Nanobody design against Longispora LexA

An aspartate near the N-terminus of the repressor LexA from Longispora marks this site: the starting nanobody's CDR3 loop meets both its charged side chain and its backbone. All structures here are computed, and designs are judged by their predicted interfaces, not by measured affinities.

Target sequence: MIELLTDTRREVLATIAGYTRSHGYPPSLREVAASTGLSTTTTDYHLRRLANGGYVRRDYGRSRSLVLTDLGSAVAL

Starting nanobody: QVQLVESGGGLVQVGGSLRLSCVVSGSTSSIYDIGWYRQAPGKRREMVADIDYNGEAHYAGSVKGRFTISRDNAKKTSYLQMNNVKPEDTGVYYCRLDSVRSYWGQGTQVTVSS

Predicted complex (target, then binder):
């Protein structure tokens, strides 16, 4: 693992997983930021690190495009 | 045992400057993010700034351009330089070490007076 999975990044993963399970679709960046108490800039940074680590995928041009990978789903408990 | 100790808080005039320090003691990986948070009375604790181990920093919109976070990994210390302070900056400032788990300092009070 070349990317550190910090406590904050685990919280972000858990937020995505929980929101998706409850709604049937992924949260927006703004909804993740609100749930975690982070700025949108800090939240975007953590999503970039999670994507680099293979925990999530996203399409910057589309709303609600956050998708947990198999690895991301496994650590999102 | 990891411990964080904040210092540098106090009374500062509107428009003035103050520098906070956070010293990390104890044994941990050198790979961790450091954050500064603040809490005003009756409000939720909010993120102010954070910095990763490579030096990439991020700021809340309310402090961008006025505050600067830095870290000295050799000294295990983070600094928050607060410039052009406003009354809204009043609160208790906490340092957070963000690794496989979070560690928090006890906080240091900053009071901005006119």
């Amino acid at each position: 693992m070349i990317e550190l999975l910090t406590d904050t990044r685990r919280e972000v993963l858990a937020t995505i997983a929980g929101y998706t399970r409850s709604h049937g679709y992924p949260p927006s960046l703004r909804e993740v930021a609100a749930s975690t108490g982070l700025s949108t800039t800090t939240t975007d940074y953590h999503l970039r690190r999670l994507a680099n680590g293979g925990y999530v995928r996203r399409d910057y041009g589309r709303s609600r495009s956050l998708v947990l990978t198999d690895l991301g789903s496994a650590v999102a408990l | 045992q990891v411990q964080l100790v904040e210092s540098g808080g106090g009374l500062v005039q509107v428009g003035g400057s103050l520098r906070l320090s956070c010293v990390v003691s104890g044994s941990t990986s050198s790979i961790y993010d450091i954050g500064w948070y603040r809490q005003a009375p009756g409000k939720r604790r909010e993120m102010v700034a954070d910095i990763d181990y490579n030096g990439e920093a991020h700021y809340a919109g309310s402090v961008k351009g006025r505050f600067t976070i830095s870290r000295d990994n050799a000294k295990k210390t983070s600094y928050l330089q607060m410039n052009n302070v406003k009354p809204e900056d009043t609160g208790v400032y906490y340092c957070r070490l963000d690794s496989v788990r979070s560690y928090w300092g006890q906080g240091t009070q900053v009071t901005v007076s006119s």

Numbering runs sequentially along each chain and follows no antibody scheme. The aspartate is target Asp7. Every edit is to the binder, and each design is built on and compared with the incumbent, the best design so far.

The first design combines I31N, I34M and H58V. Ile31 in CDR1 rests against target Leu4, Ile34 has no steady contact, and His58 in CDR2 lies against target Thr41 and Tyr45. Predicted affinity decreases sharply. No reliable pose emerges, so lost packing is only a possible cause.

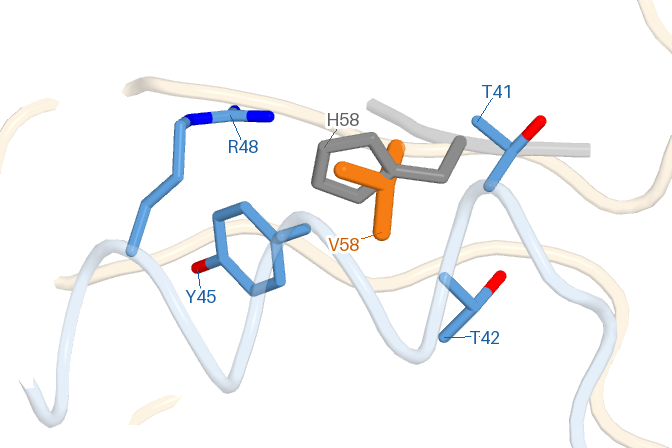
H58V near target Thr41 and Tyr45, with the old side chain gray, the new one orange and target residues blue. In every panel, a dashed line is a polar contact in that particular model; the text goes by what most predictions agree on, which may be fewer bonds.

I31L, V100L and S102G alter the same contact with target Leu4, along with CDR3, where Val100's backbone hydrogen-bonds to target Arg10 and Ser102 to target Asp7. Predicted affinity is far lower. The nanobody's placement is uncertain, and no single edit can be blamed.

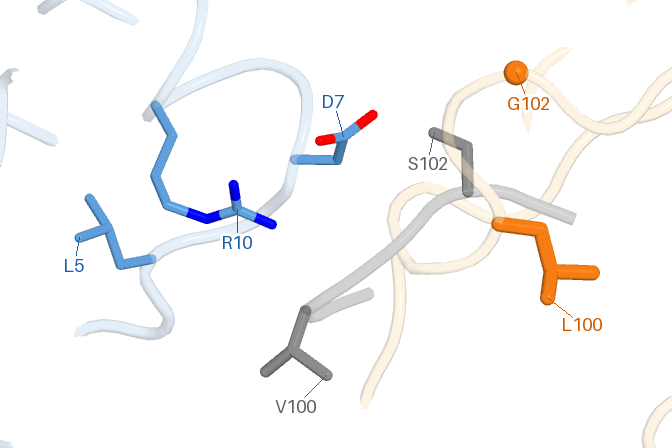
V100L and S102G, overlaid on the incumbent's pose, near target Asp7 and Arg10.

D98L and R101E both sit in CDR3. Asp98 hydrogen-bonds to target Thr8 and the backbone of Asp7 and Thr8, despite Asp7's like charge, while Arg101 only grazes target Asp7 and Arg10. A large decrease in predicted affinity follows. The pose is unresolved, but leucine's side chain cannot hydrogen-bond, which may outweigh any relief from repulsion.

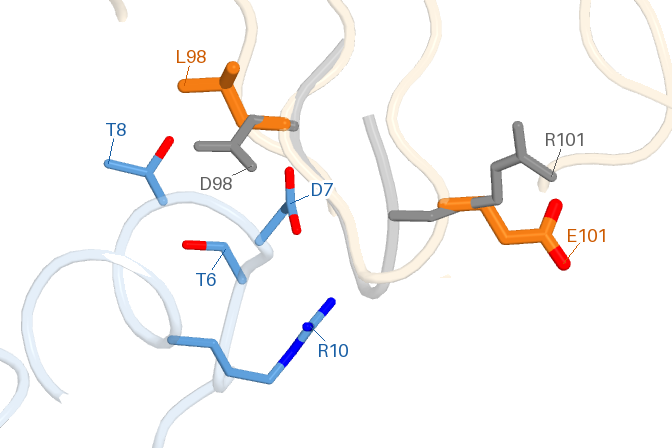
D98L and R101E, overlaid near target Asp7, Thr8 and Arg10.

H58Y enlarges the ring lying against target Thr41 and Tyr45, and R101A trims the scarcely engaged arginine. Predicted affinity decreases, with no dependable contacts to explain why.

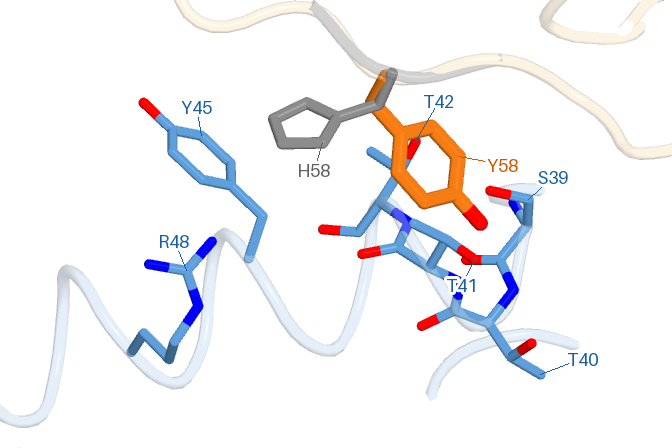
H58Y, overlaid near target Thr41 and Tyr45.

H58V with D98S replaces the ring beside target Tyr45 and the carboxylate bonded to target Asp7 and Thr8. Predicted affinity is much lower, and the pose is unsettled. Serine may be too short to reproduce the aspartate's bonds.

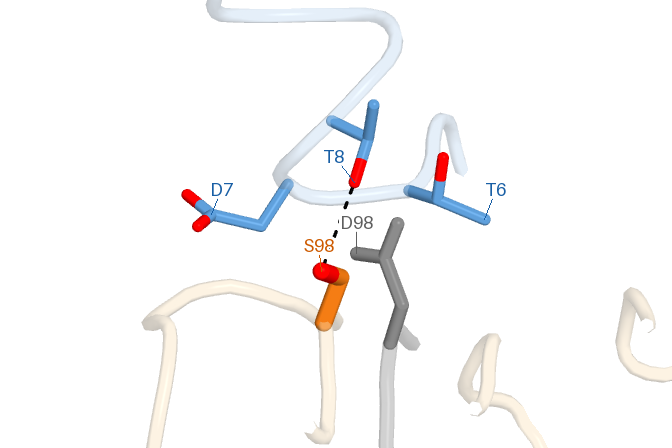
D98S beside target Thr6, Asp7 and Thr8.

D33E lengthens the CDR1 acid that forms a salt bridge with target Arg9, while R101A shortens the side chain grazing target Asp7 and Arg10. Predicted affinity increases, and this design becomes the incumbent. Glu33 keeps the bridge to target Arg9, adds one to Arg49 and packs against Thr6, whereas Ala101 stays marginal.

The pose also shifts. Framework Tyr37 now meets target Leu38, and framework Arg44 meets target Ala34 and Gly37. Binder Met47 leaves target Ser39, and binder Asp50 and Asp52 lose their hydrogen bonds to target Thr42 and Tyr45, respectively. Glutamate's extra reach plausibly explains the gain, though neither edit is tested alone.

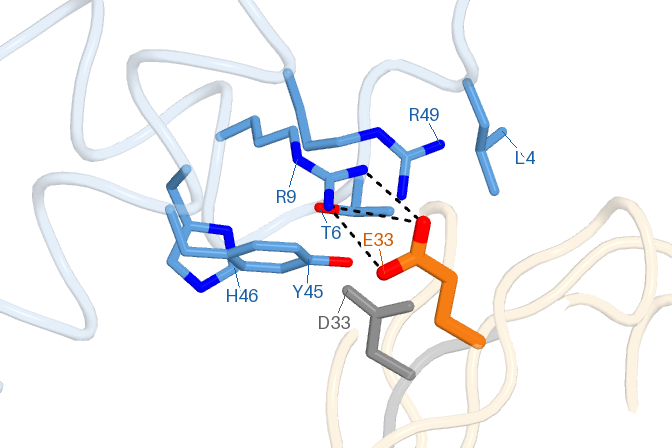
D33E among target Thr6, Arg9 and Arg49.

S99N and S102R change serines that hydrogen-bond to target Asp7, Ser99 doing so backbone to backbone. Predicted affinity decreases steeply. Arginine might seem a natural partner for the aspartate, but its bulk may crowd the loop; there is no clear pose to confirm this.

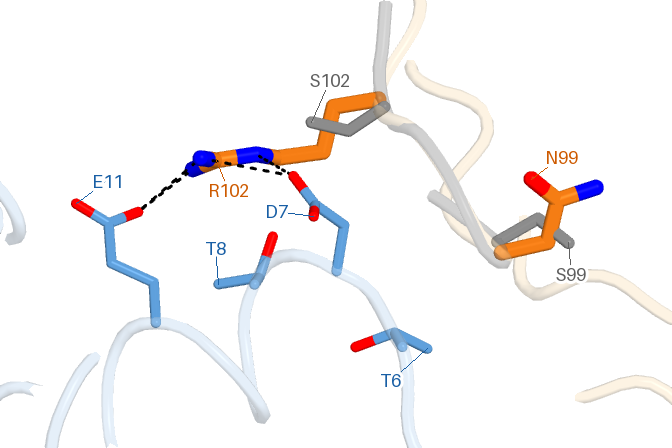
S102R and S99N around target Asp7, Thr8 and Glu11.

H58W and R96Y put large aromatics in place of His58, now packing only against target Tyr45, and CDR3's Arg96, which hydrogen-bonds to target Thr8. Predicted affinity is far lower, without a trustworthy pose. Removing positive charge near target Asp7 could contribute.

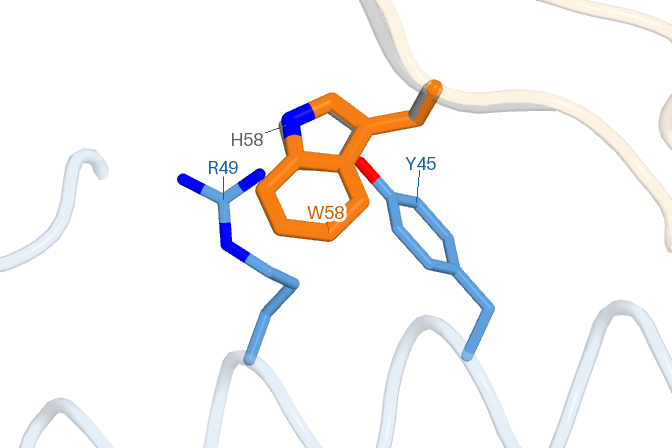
H58W, overlaid near target Tyr45 and Arg49.

Y53L replaces a CDR2 ring resting on target Leu4, and S102T adds a methyl to the serine bonded to target Asp7. The result is much lower predicted affinity. Both edits are chemically mild, and the uncertain pose offers no explanation.

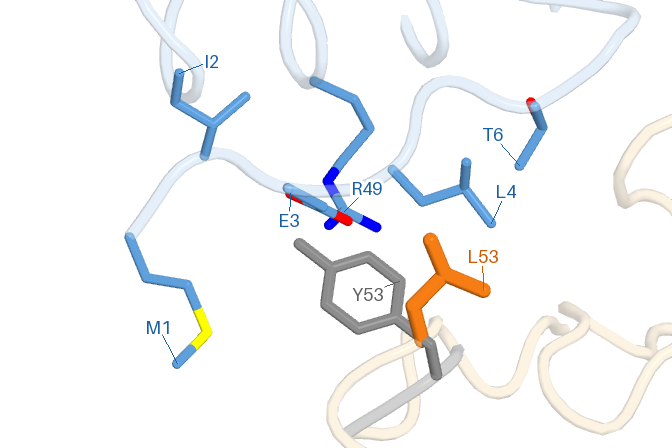
Y53L near target Ile2 and Leu4.

E33N, Y53R and S102M alter the residues touching target Arg9 and Arg49, Leu4, and Asp7, respectively. Predicted affinity decreases greatly. The new contacts are unknown, but losing an acid and adding a base near the target's arginines is probably unfavorable.

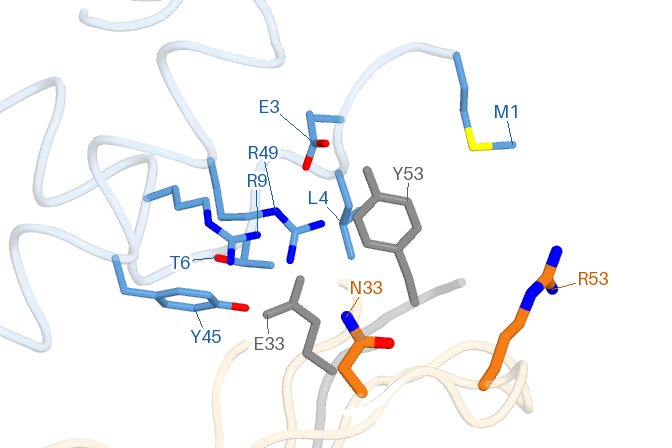
E33N and Y53R, overlaid near target Leu4, Arg9 and Arg49.

R96L and D98T replace CDR3 residues that hydrogen-bond to target Thr8, with Asp98 now bonding to target Thr6 too. Predicted affinity is far lower and no pose is well defined, perhaps because this polar network is dismantled.

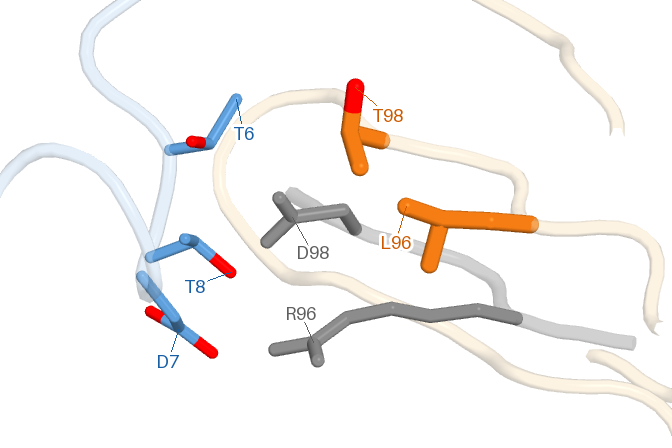
D98T and R96L beside target Thr6, Asp7 and Thr8.

Y53D and R96V change the ring against target Leu4 and the arginine bonded to target Thr8. Predicted affinity decreases heavily. Placement is unreliable, though aspartate would suit a leucine neighbor poorly and valine's side chain cannot donate a hydrogen bond.

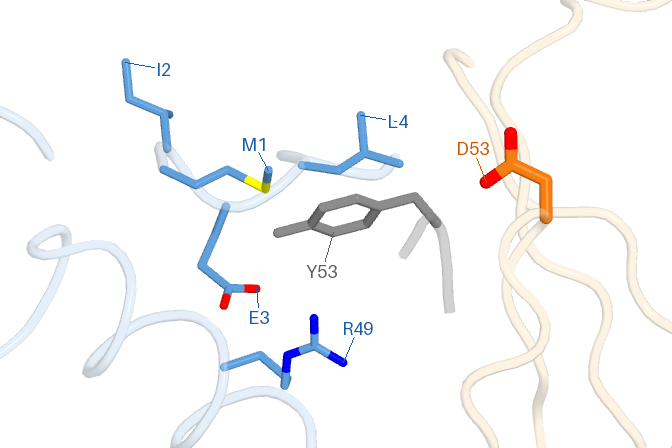
Y53D, overlaid near target Ile2, Glu3 and Leu4.

Y53I, H58Y and S102G change the residues touching target Leu4, Tyr45 and Asp7, respectively. Predicted affinity is far higher, and all three edits pass into the new incumbent. Ile53 packs against target Ile2 as well as Leu4, Tyr58 stays on target Tyr45, and Gly102 gives up the hydrogen bond to target Asp7. Elsewhere, binder Asn54 bonds to the backbone of target Ile2, framework Arg45 pairs backbones with target Gly37, and framework Glu46 meets target Ser39.

A branched aliphatic side chain may fit the target's hydrophobic N-terminus better, but the credit cannot be divided. H58Y and S102G each appear earlier in losing designs, so the accompanying residues evidently matter.

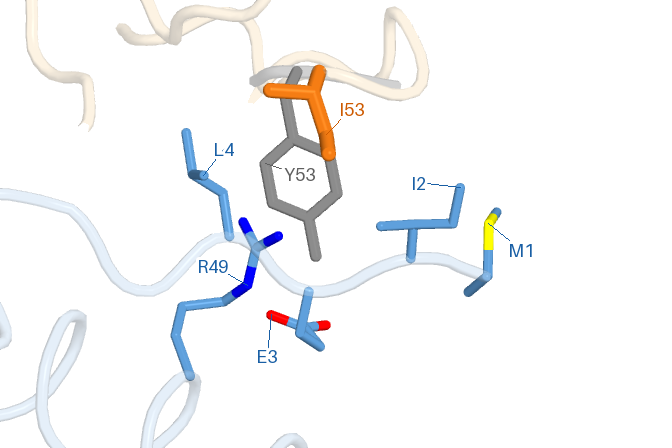
Y53I near target Met1, Ile2 and Leu4.

E56T changes a CDR2 residue that just brushes target Met1, and D98S shortens the aspartate bonded to target Thr6, Asp7 and Thr8. Predicted affinity decreases sharply, leaving the pose in doubt. D98S is the likelier cause, since Glu56 has little contact to lose.

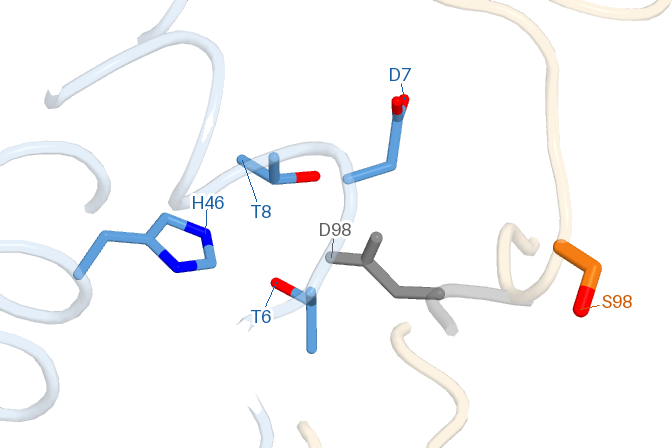
D98S, overlaid near target Thr6, Asp7 and Thr8.

Y58S, D98V and S99D replace the ring on target Tyr45, the same aspartate, and the serine paired with target Asp7's backbone. Predicted affinity is much lower. No firm pose results; lost packing, lost hydrogen bonds and an acid newly placed by Asp7 could each contribute.

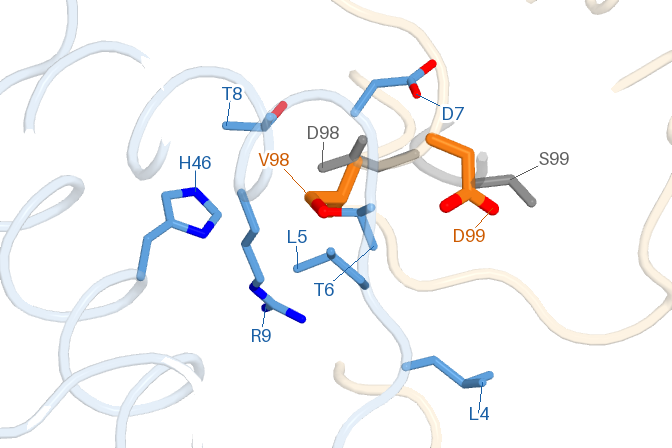
D98V and S99D near target Thr6, Asp7 and Thr8.

E33D and I53V shorten the side chains reaching the target's Arg9 and Arg49 and its Ile2 and Leu4, while S99Y adds a ring by target Asp7. Predicted affinity decreases greatly. Reduced reach would fit the earlier gains, but with the pose undetermined, the tyrosine's bulk is equally suspect.

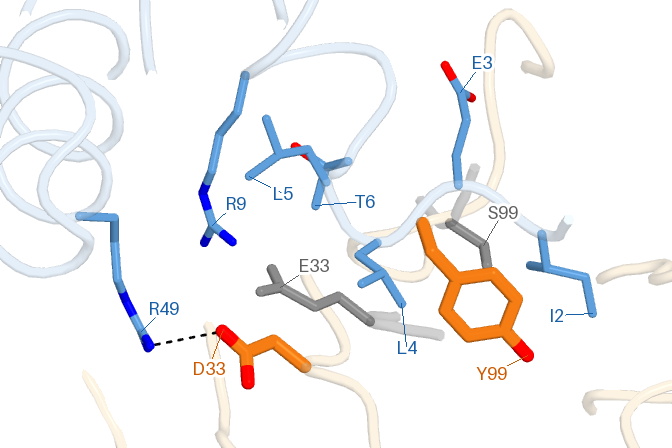
E33D and S99Y near target Leu4, Thr6, Arg9 and Arg49.

E33H replaces the acid bridging the target's arginines, and N54V the CDR2 residue that touches target Met1 and bonds to Ile2's backbone. Predicted affinity is far lower. The modelled placement is doubtful, and neither new side chain is likely to preserve those polar contacts.

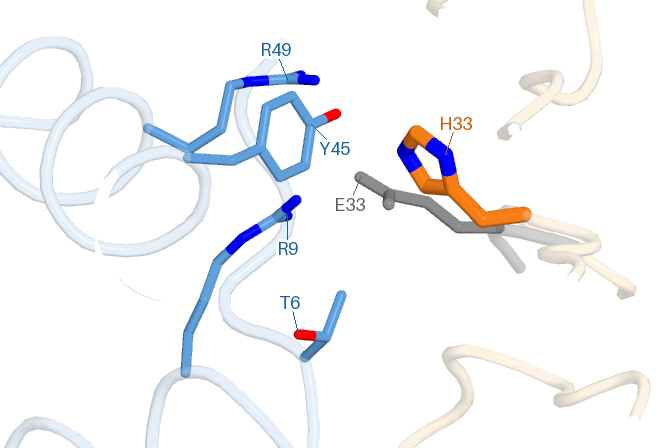
E33H, overlaid near target Arg9 and Arg49.

E33Y and Y58R exchange that same acid for an aromatic and the ring on target Tyr45 for a base. Predicted affinity decreases steeply, with no settled pose. A more positive surface probably suits target Arg9 and Arg49 poorly.

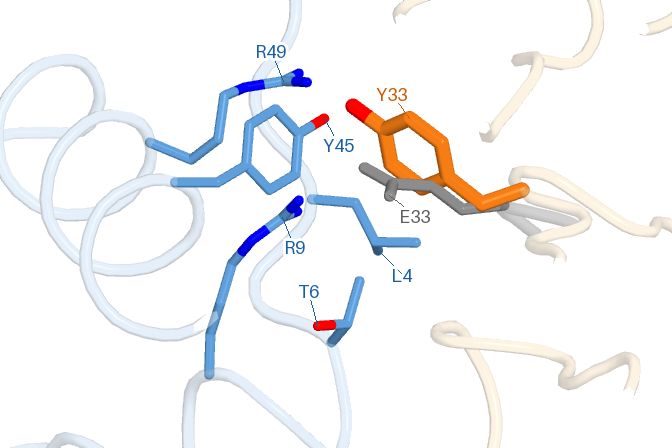
E33Y, overlaid near target Arg9, Tyr45 and Arg49.

I53D and S99K introduce charges where Ile53 packs against target Ile2 and Leu4 and where Ser99 pairs with target Asp7's backbone. Predicted affinity is much lower. Contacts cannot be assigned, but a carboxylate against hydrophobic side chains is a likely cost.

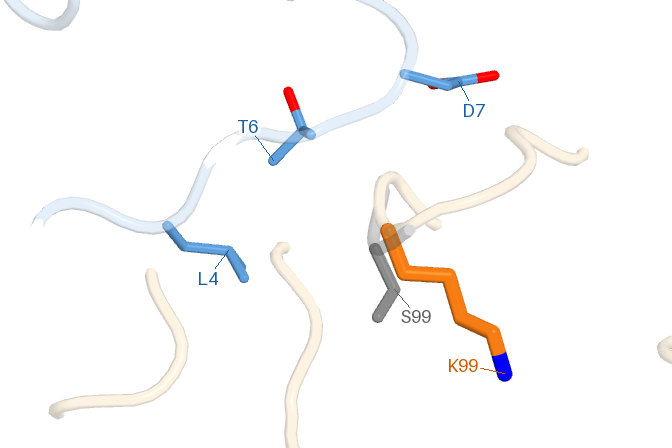
S99K near target Leu4, Thr6 and Asp7.

The best design overall carries D33E, Y53I, H58Y, R101A and S102G. Its predicted affinity is far higher than the starting nanobody's, and its interface is modelled with confidence.

Best sequence: QVQLVESGGGLVQVGGSLRLSCVVSGSTSSIYEIGWYRQAPGKRREMVADIDINGEAYYAGSVKGRFTISRDNAKKTSYLQMNNVKPEDTGVYYCRLDSVAGYWGQGTQVTVSS

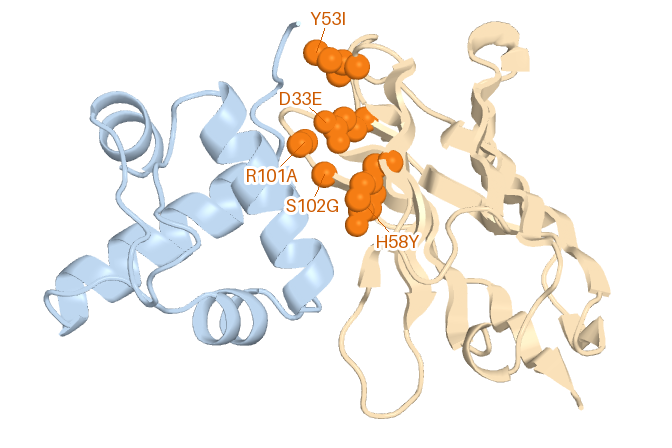
The whole final complex, with the target pale blue, the binder pale orange and side chains that differ from the start as orange spheres.

The predictions favor a binder with a polar grip on target Thr6, Asp7 and Thr8. Binder Asp98 hydrogen-bonds along this stretch, Arg96 forms a salt bridge with target Asp7 and bonds to Thr8, and the backbones of Ser99 and Val100 hold target Asp7 and Arg10. They also favor a long acid at binder position 33 to span target Arg9 and Arg49, with binder Asp52 pairing with Arg49 too. Isoleucine at 53 suits target Ile2 and Leu4, asparagine at 54 bonds to the adjacent target backbone, and tyrosine at 58 covers target Tyr45. Framework residues 37 and 44 to 47 extend the interface over the target's Gly37 to Ser39 loop and its flanking helices, while binder positions 101 and 102 can be small.

The predictions disfavor replacing binder Arg96 or Asp98, removing the acid at 33, putting charge at 53, dropping the ring at 58, and enlarging 99 or 102. Because every design combines edits, these preferences are inferred from patterns across designs and are not isolated effects.